Q: The target is a transcriptional regulator from Burkholderia multivorans, possibly one domain of it: MATKRSQKIPPPQRVEGIVFHVALHFDRWVEVIGVPFEHRGRTWAIHRSTLSDPHTPALYSVSDVETGRSLGHIMEPSIDGARTTAIQIIDRATPEQWTEFFRVAKPRARARTASA
The starting binder is a 125-residue nanobody: QVQLQESGGGLVQPGGSLRLSCAASGFSVLGGLAGWFRQAPGKEREFVAASPFFTDRTNYADSVKGRFTISTDNAKNTVYLQMNSLNSGDTAVYYCAAVEYLDGSVTSPSSYDYWGQGTQVTVSS

Co-folded model of the target and the binder:
């Protein structure tokens, strides 16, 4: 989606960042910086997707800051798009789906304490 | 524990249609992705389709694009594979697969942690 150079580009924005850790397969994690937001009692952050290919436009994912758990396999070309998609998913989650998403929460948001 | 239960397989005529279902339990669908793989006798298990449960970022093998559609029913924690225009090359055991933390290729069987028992699809000549 970053191929249309002729489109009007918004002016730069200052945002607050949060450094945290995203949970990966096999109990691994990766440090990221993201744009935080609050929704449904959790702090989430929009960050560069850990599956982004360096030869394609950057994609953004959304993860829970405390657990590092990524939501919905979101991969959006814009920060605002990722936030909007996340809110839609969060609002649609049943109580059971919500509870299960956080059930195996490890303190990956405290990545400085990881045993690796 | 995670369980994936496939259903909907059977015998079908060439050009026919079939809909497979995979019900997931013990698995976090908010963060998860499901896929379909198939294995014909004497062949390696091959990728068919994959989708996250809550987004529409679908992926299809080239051999099924335009004929198969993956979809989800999130209220039922269920993923579907609608198979249209079936031919003899589609005869296989179809497996549902799932993963909570994808960090590899969606087309690789090694990227998926959980597997169903499989359901047979047979397209008669």
């Amino acid at each position: 989606m970053a191929t249309k150079r002729s489109q009007k580009i918004p002016p730069p924005q200052r945002v607050e960042g949060i450094v945290f850790h995203v949970a990966l397969h096999f109990d691994r994690w990766v440090e990221v910086i993201g744009v935080p937001f609050e929704h449904r009692g959790r702090t989430w952050a929009i960050h560069r997707s850990t599956l982004s290919d360096p030869h394609t436009p950057a994609l953004y994912s959304v993860s829970d800051v405390e657990t590092g758990r990524s939501l919905g396999h979101i991969m959006e070309p814009s920060i605002d798009g990722a936030r909007t998609t996340a809110i839609q998913i969060i609002d649609r989650a049943t109580p059971e789906q919500w509870t299960e998403f956080f059930r195996v929460a490890k303190p990956r948001a405290r990545a400085r304490t990881a045993s690796a | 524990q995670v369980q994936l239960q496939e259903s909907g397989g059977g015998l079908v005529q060439p050009g026919g249609s079939l809909r497979l279902s995979c019900a997931a339990s013990g698995f976090s669908v908010l963060g998860g992705l499901a896929g379909w793989f198939r294995q014909a006798p004497g062949k390696e298990r091959e990728f068919v389709a994959a989708s996250p449960f809550f987004t529409d970022r679908t992926n299809y093998a080239d051999s099924v694009k335009g004929r198969f559609t993956i979809s989800t029913d999130n209220a039922k924690n269920t993923v579907y594979l609608q198979m249209n225009s079936l031919n003899s090359g589609d005869t296989a055991v179809y497996y549902c697969a799932a993963v909570e933390y994808l960090d590899g290729s969606v087309t690789s069987p090694s990227s998926y942690d959980y597997w169903g028992q499989g359901t047979q699809v047979t397209v008669s000549s």
How does it sit on the target?

A: With all three loops, numbering each chain sequentially. In the model, CDR1 places L30 among target A93, Q97, W98 and F101, and L33 against H73. In CDR2, F54 covers I89, R92 and Q97, while T55 hydrogen-bonds to the backbone of G72. CDR3 lies along the strand at A23, L24 and H25: Y101 rests there, and D103 pairs its negative charge with R28. Every structure here, and every effect on binding, is a computed estimate that no experiment has tested.

Q: The first round makes two edits to that parent sequence, F27->K and T55->I. What happens?

A: The pair is computed to be unfavorable. K27, like F27, only grazes the target. I55 gains contact with target I74, T85 and I89 but gives up T55's hydrogen bond to G72. Isoleucine's side chain cannot hydrogen-bond, which may be the cost, though the edits are not separated. The parent sequence stays.

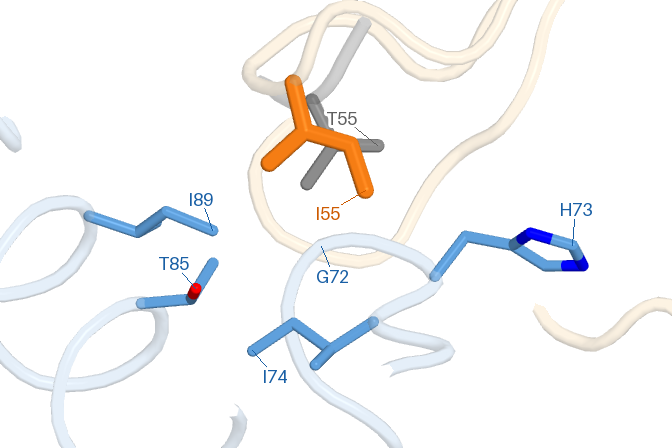
T55->I near target G72, H73, I74, T85 and I89, with the old side chain gray, the new one orange and the target blue. Throughout, dashed lines are the polar contacts of just the one model drawn; the discussion ignores those that don't recur across predictions.

Q: On the same parent sequence, what do V29->P and F54->L do?

A: They come out far behind in the prediction. P29 still touches target Q97, as V29 did. F54 spans I89, R92 and Q97, whereas L54 keeps only I89. Leucine is smaller and lacks the aromatic ring, a likely part of the loss, but P29 may contribute too. Neither edit is kept.

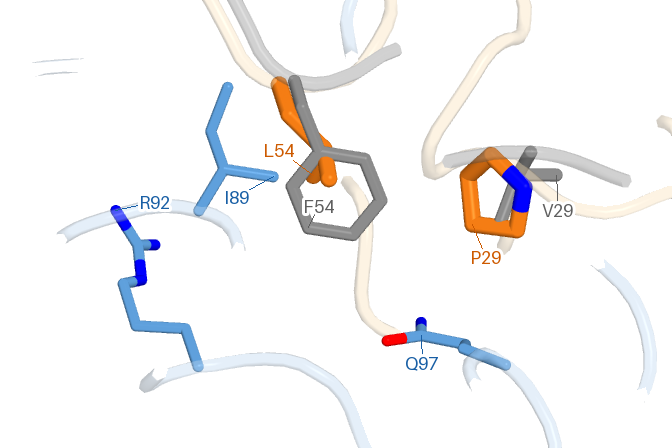
V29->P and F54->L beside target I89, R92 and Q97.

Q: Next come G26->H and G104->Y, again on the starting design. How do they fare?

A: This round comes out ahead. H26 remains at the margin near target E100, much like G26. At 104, glycine has only a slight contact with L51, while tyrosine lies against H73 and hydrogen-bonds to it. That added aromatic, polar surface probably helps, although the pair was not split. Both edits carry forward into a new parent sequence.

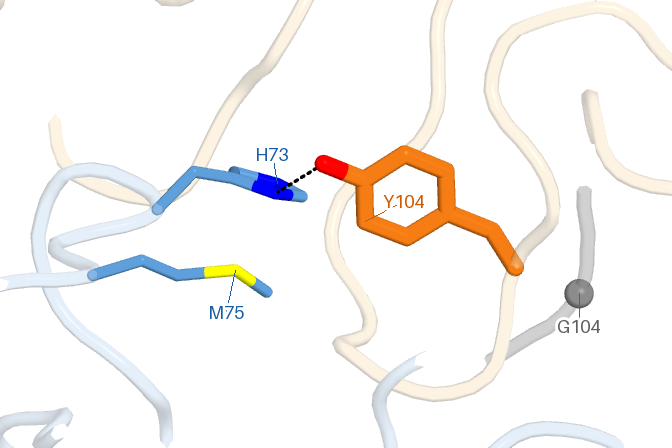
G104->Y beside target H73 and M75.

Q: With H26 and Y104 in place, what about F27->N and Y101->V?

A: Strongly unfavorable, by the computation. The model finds no reliable placement for either new residue, so there are no new contacts to compare. In the parent sequence F27 is peripheral, but Y101 lies across target A23, L24 and H25. Valine is smaller and has no ring, so it plausibly covers that strand less well. The parent sequence is unchanged.

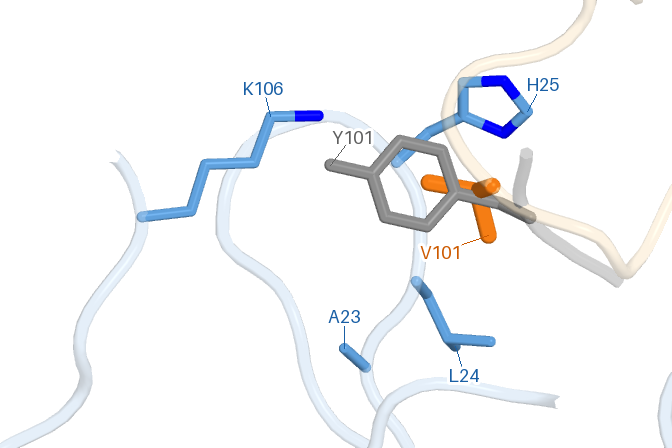
Y101->V laid onto the earlier design's pose, near target A23, L24, H25 and K106.

Q: Then four edits together: L33->N, F54->H, Y101->H and D113->S?

A: The set falls far behind in the prediction. N33 only brushes target H73, where L33 rested firmly. H54 leaves I89 and R92 for a faint contact with G72. H101 hydrogen-bonds to the backbone of L24 but no longer reaches A23, and S113 loses D113's hydrogen bond to H25. Swapping nonpolar side chains for polar ones may weaken the contact, but no single edit can be blamed. None is kept.

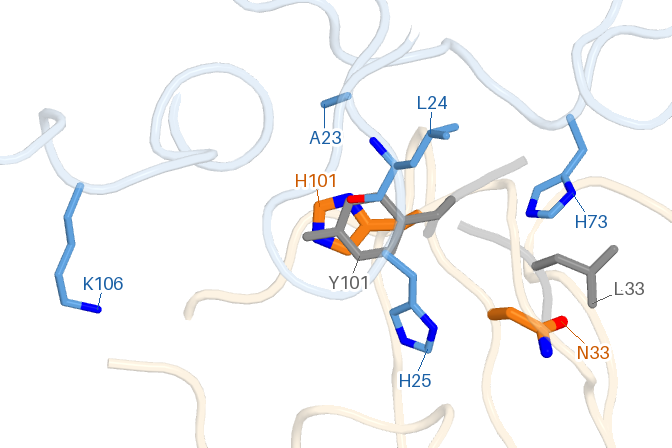
L33->N and Y101->H near target A23, L24, H25, H73 and K106.

Q: Another four on that parent sequence: V29->R, L30->S, F54->Y and L102->Y?

A: This, too, is computed to be highly unfavorable, and none of the four new residues is placed reliably. What is at stake is clear from the parent sequence: V29 touches target Q97, L30 sits among A93, Q97, W98 and F101, F54 meets I89 and R92, and L102 meets L51, S70 and H73. Serine is small and polar, a doubtful substitute for L30 among those side chains. The edits are dropped, their shares unknown.

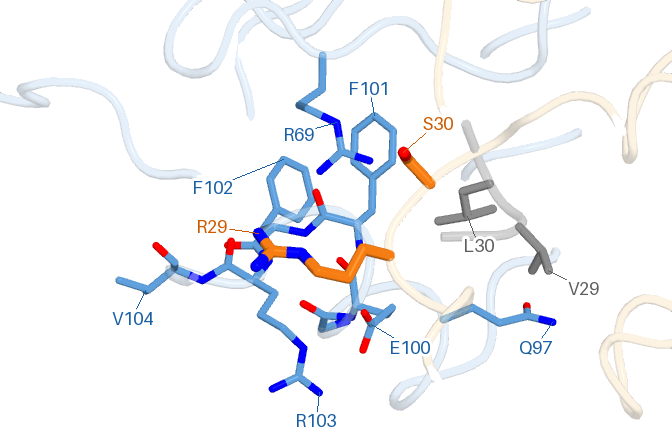
V29->R and L30->S laid onto the earlier design's pose, near target R69, Q97, T99 to F102, R103 and V104.

Q: What if D103->H and Y104->N are made together?

A: The result is roughly level with the parent sequence. That is surprising, because D103 loses its salt bridge with target R28 and its hydrogen bonds to H25, with H103 merely resting on H25. N104 gives up H73 for a slight contact with L51. Small gains appear elsewhere, such as T55 against I74 and V99 against H25, but the contacts do not explain the balance. The edits are not carried forward.

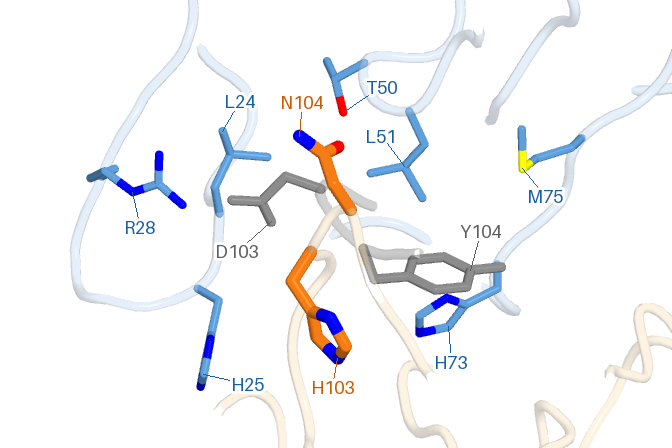
D103->H and Y104->N near target L24, H25, R28, T50, L51, H73 and M75.

Q: And F27->K, G31->L, L33->E and D113->Q?

A: A large step backward in the prediction, again without a dependable position for any new residue. In the parent sequence, G31's backbone hydrogen-bonds to target H73, L33 rests on H73, and D113 hydrogen-bonds to H25. Glutamate puts a charge where a nonpolar leucine sat, and that may be costly, but four simultaneous edits leave the cause open. The parent sequence stands.

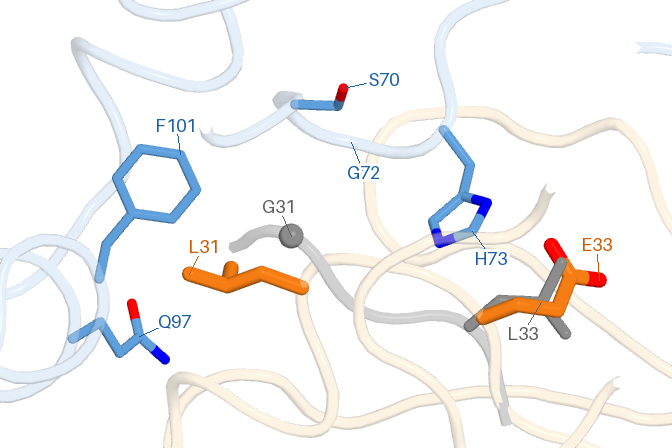
G31->L and L33->E laid onto the earlier design's pose, near target S70, G72, H73, Q97 and F101.

Q: How about F54->W, Y101->R, L102->R and D103->S?

A: They come out behind, though less severely. W54 keeps I89 and R92. R101 still reaches target A23 and L24 but loses H25, while R102 actually gains contacts, including L24 and M75. S103 keeps only its contact with H25. Serine carries no charge, so the salt bridge with R28 is gone, one plausible cost among several. Nothing is carried forward.

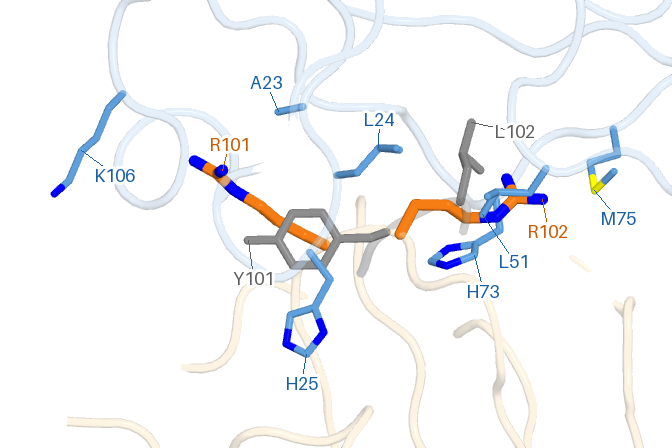
Y101->R and L102->R near target A23, L24, H25, L51, H73, M75 and K106.

Q: Still on the parent sequence with H26 and Y104, what do S28->N, G31->A, G32->S and D113->N do?

A: Together they are computed to be favorable. N28 loses a hydrogen bond to target R69 but keeps E100 and adds F101. A31 retains the backbone hydrogen bond to H73 and also touches F101. S32 stays marginal, and N113 gives up D113's hydrogen bond to H25. Alanine's small nonpolar side chain may suit F101, though the gain belongs to the set. All four edits join the parent sequence.

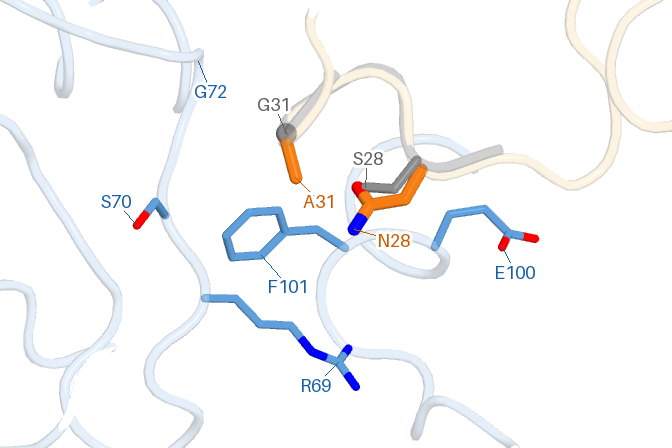
S28->N and G31->A near target R69, S70, G72, E100 and F101.

Q: From this updated parent sequence, what follows from F54->M and D103->S?

A: The prediction puts them behind. M54 still rests on target I89, as F54 does here. S103 touches H25 and gains a backbone hydrogen bond to T50, but loses the salt bridge with R28 and contact with L24. Losing the charge is again a reasonable suspect, though M54 could share the blame. Neither edit stays.

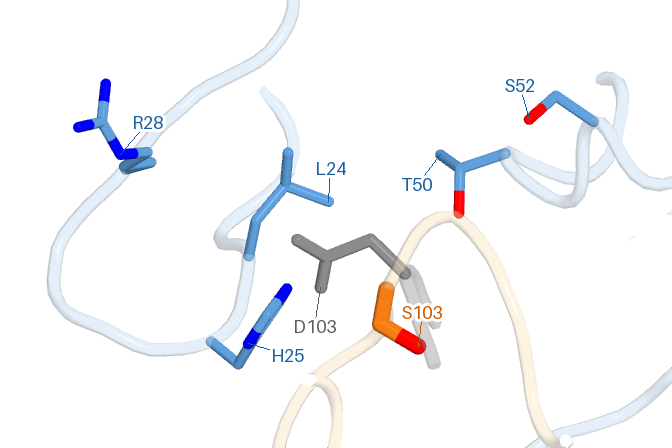
D103->S near target L24, H25, R28, T50 and S52.

Q: Would L30->F with S105->A change the picture?

A: Yes, for the worse, and by a wide margin in the computation. F30 touches more nonpolar target residues, adding L71, I89 and I90, yet T55 loses its hydrogen bond to G72 and L102 loses H73. The larger ring may disturb its surroundings. Position 105 has no steady target contact before or after. The parent sequence remains.

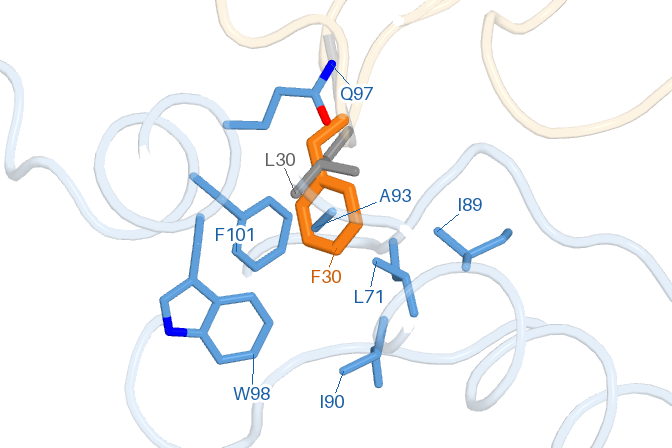
L30->F near target L71, I89, I90, A93, Q97, W98 and F101.

Q: And E100->G with L102->I?

A: Also far behind. Binder residue 100 only skims target H73 either way. I102 keeps S70 but loses H73, and T55's hydrogen bond to G72 disappears as well. Leucine and isoleucine are both nonpolar and equal in size, so the contacts only partly account for so large a drop. Both edits are discarded.

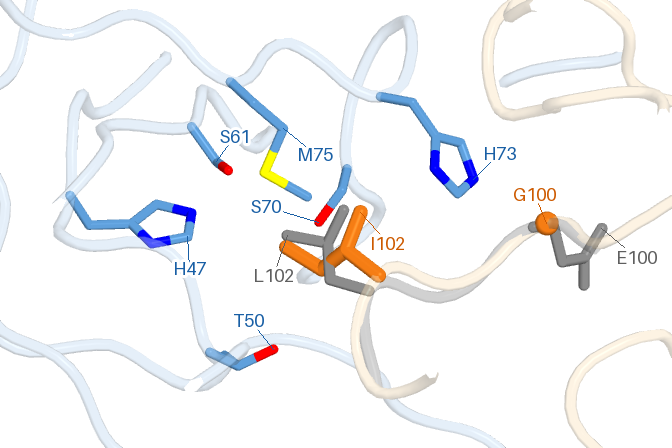
E100->G and L102->I near target H47, T50, S61, S70, H73 and M75.

Q: What do L33->A and Y104->G do?

A: They are computed to be very unfavorable. A33 still rests on target H73 but loses the backbone hydrogen bond there. Y104 lies against H73 and M75, whereas G104 only skims H25 and L51. T55 also loses G72. Both edits remove side-chain bulk, probably leaving less contact, but their effects cannot be divided. The parent sequence holds.

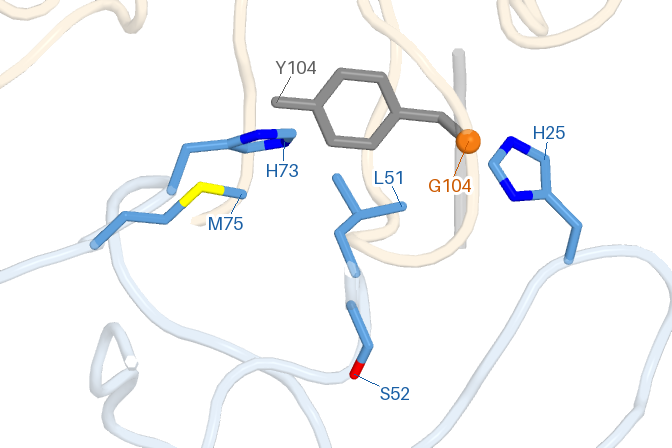
Y104->G near target H25, L51, S52, H73 and M75.

Q: Next, S32->G, L33->I, S110->E and N113->K?

A: This set comes out behind, by a more moderate amount. I33 stays against target H73 without the backbone hydrogen bond. G32 is as marginal as S32, and E110 just reaches H25. K113 brings a positive charge to a position where N113 comes near R108, so repulsion is possible, but unproven among four edits. None is retained.

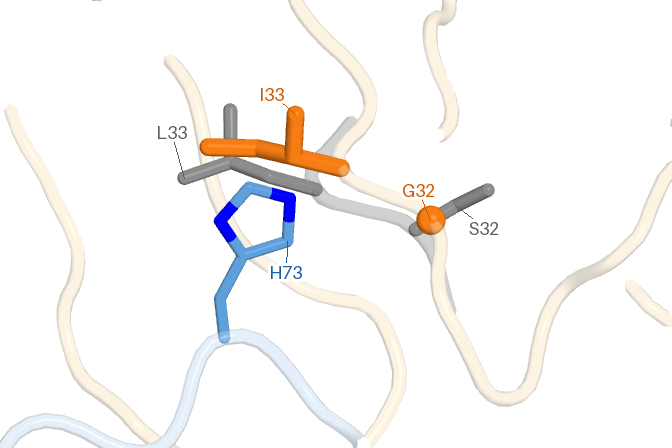
S32->G and L33->I near target H73.

Q: Finally, Y101->Q and S111->G?

A: Far behind in the prediction, despite new hydrogen bonds from Q101 to target S70. Q101 also touches L24 and R69 but abandons A23 and H25, and the backbone hydrogen bond from residue 111 to H25 is lost. Glutamine has no aromatic ring, which may matter more than the polar gains. The parent sequence is unchanged.

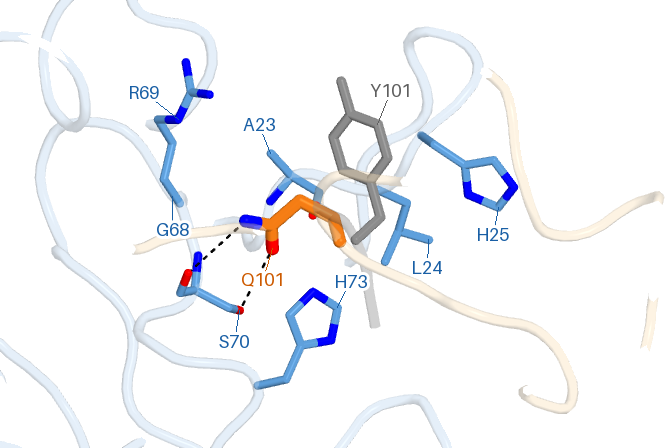
Y101->Q near target A23, L24, H25, G68, R69, S70 and H73.

Q: Which design leads overall, then?

A: The parent sequence carrying G26->H, S28->N, G31->A, G32->S, G104->Y and D113->N, which is predicted to be far better than the start: QVQLQESGGGLVQPGGSLRLSCAASHFNVLASLAGWFRQAPGKEREFVAASPFFTDRTNYADSVKGRFTISTDNAKNTVYLQMNSLNSGDTAVYYCAAVEYLDYSVTSPSSYNYWGQGTQVTVSS

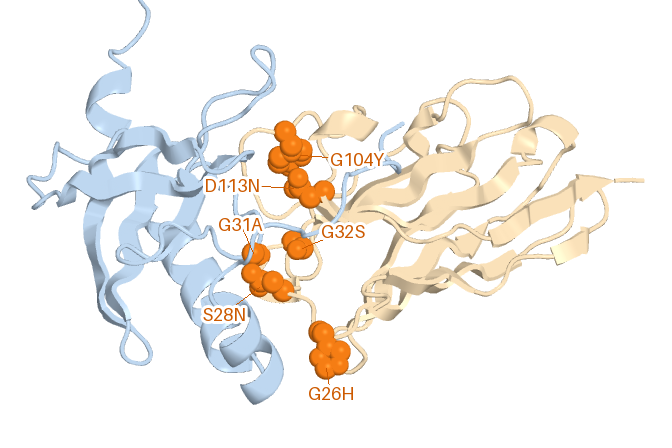
The whole final complex, with the target pale blue, the binder pale orange and the side chains that differ from the start as orange spheres.

Q: What does this target want from a binder?

A: The predictions favor an aromatic at 101 against target A23, L24 and H25: valine, histidine, arginine and glutamine there all belong to losing sets. They favor phenylalanine at 54, where leucine, histidine, tyrosine, tryptophan and methionine all sit in losing sets, and leucine at 30, 33 and 102, facing the Q97 to F101 helix and H73. Threonine at 55 can hold the backbone of G72.

Aspartate at 103 suits R28 and H25. Serine there comes out behind twice, but histidine, paired with N104, comes out level, so the acid is helpful rather than proven essential. Tyrosine at 104 looks useful and glycine poor, with that same level result as a caution. Near F101, asparagine at 28 and alanine at 31 belong to a favorable set.

What to avoid is polar or charged replacements at the nonpolar contacts, and trading the ring at 101 for extra hydrogen bonds. Nearly every lesson comes from combined edits, so each is a lead to test singly, and whether any of these designs binds remains unknown.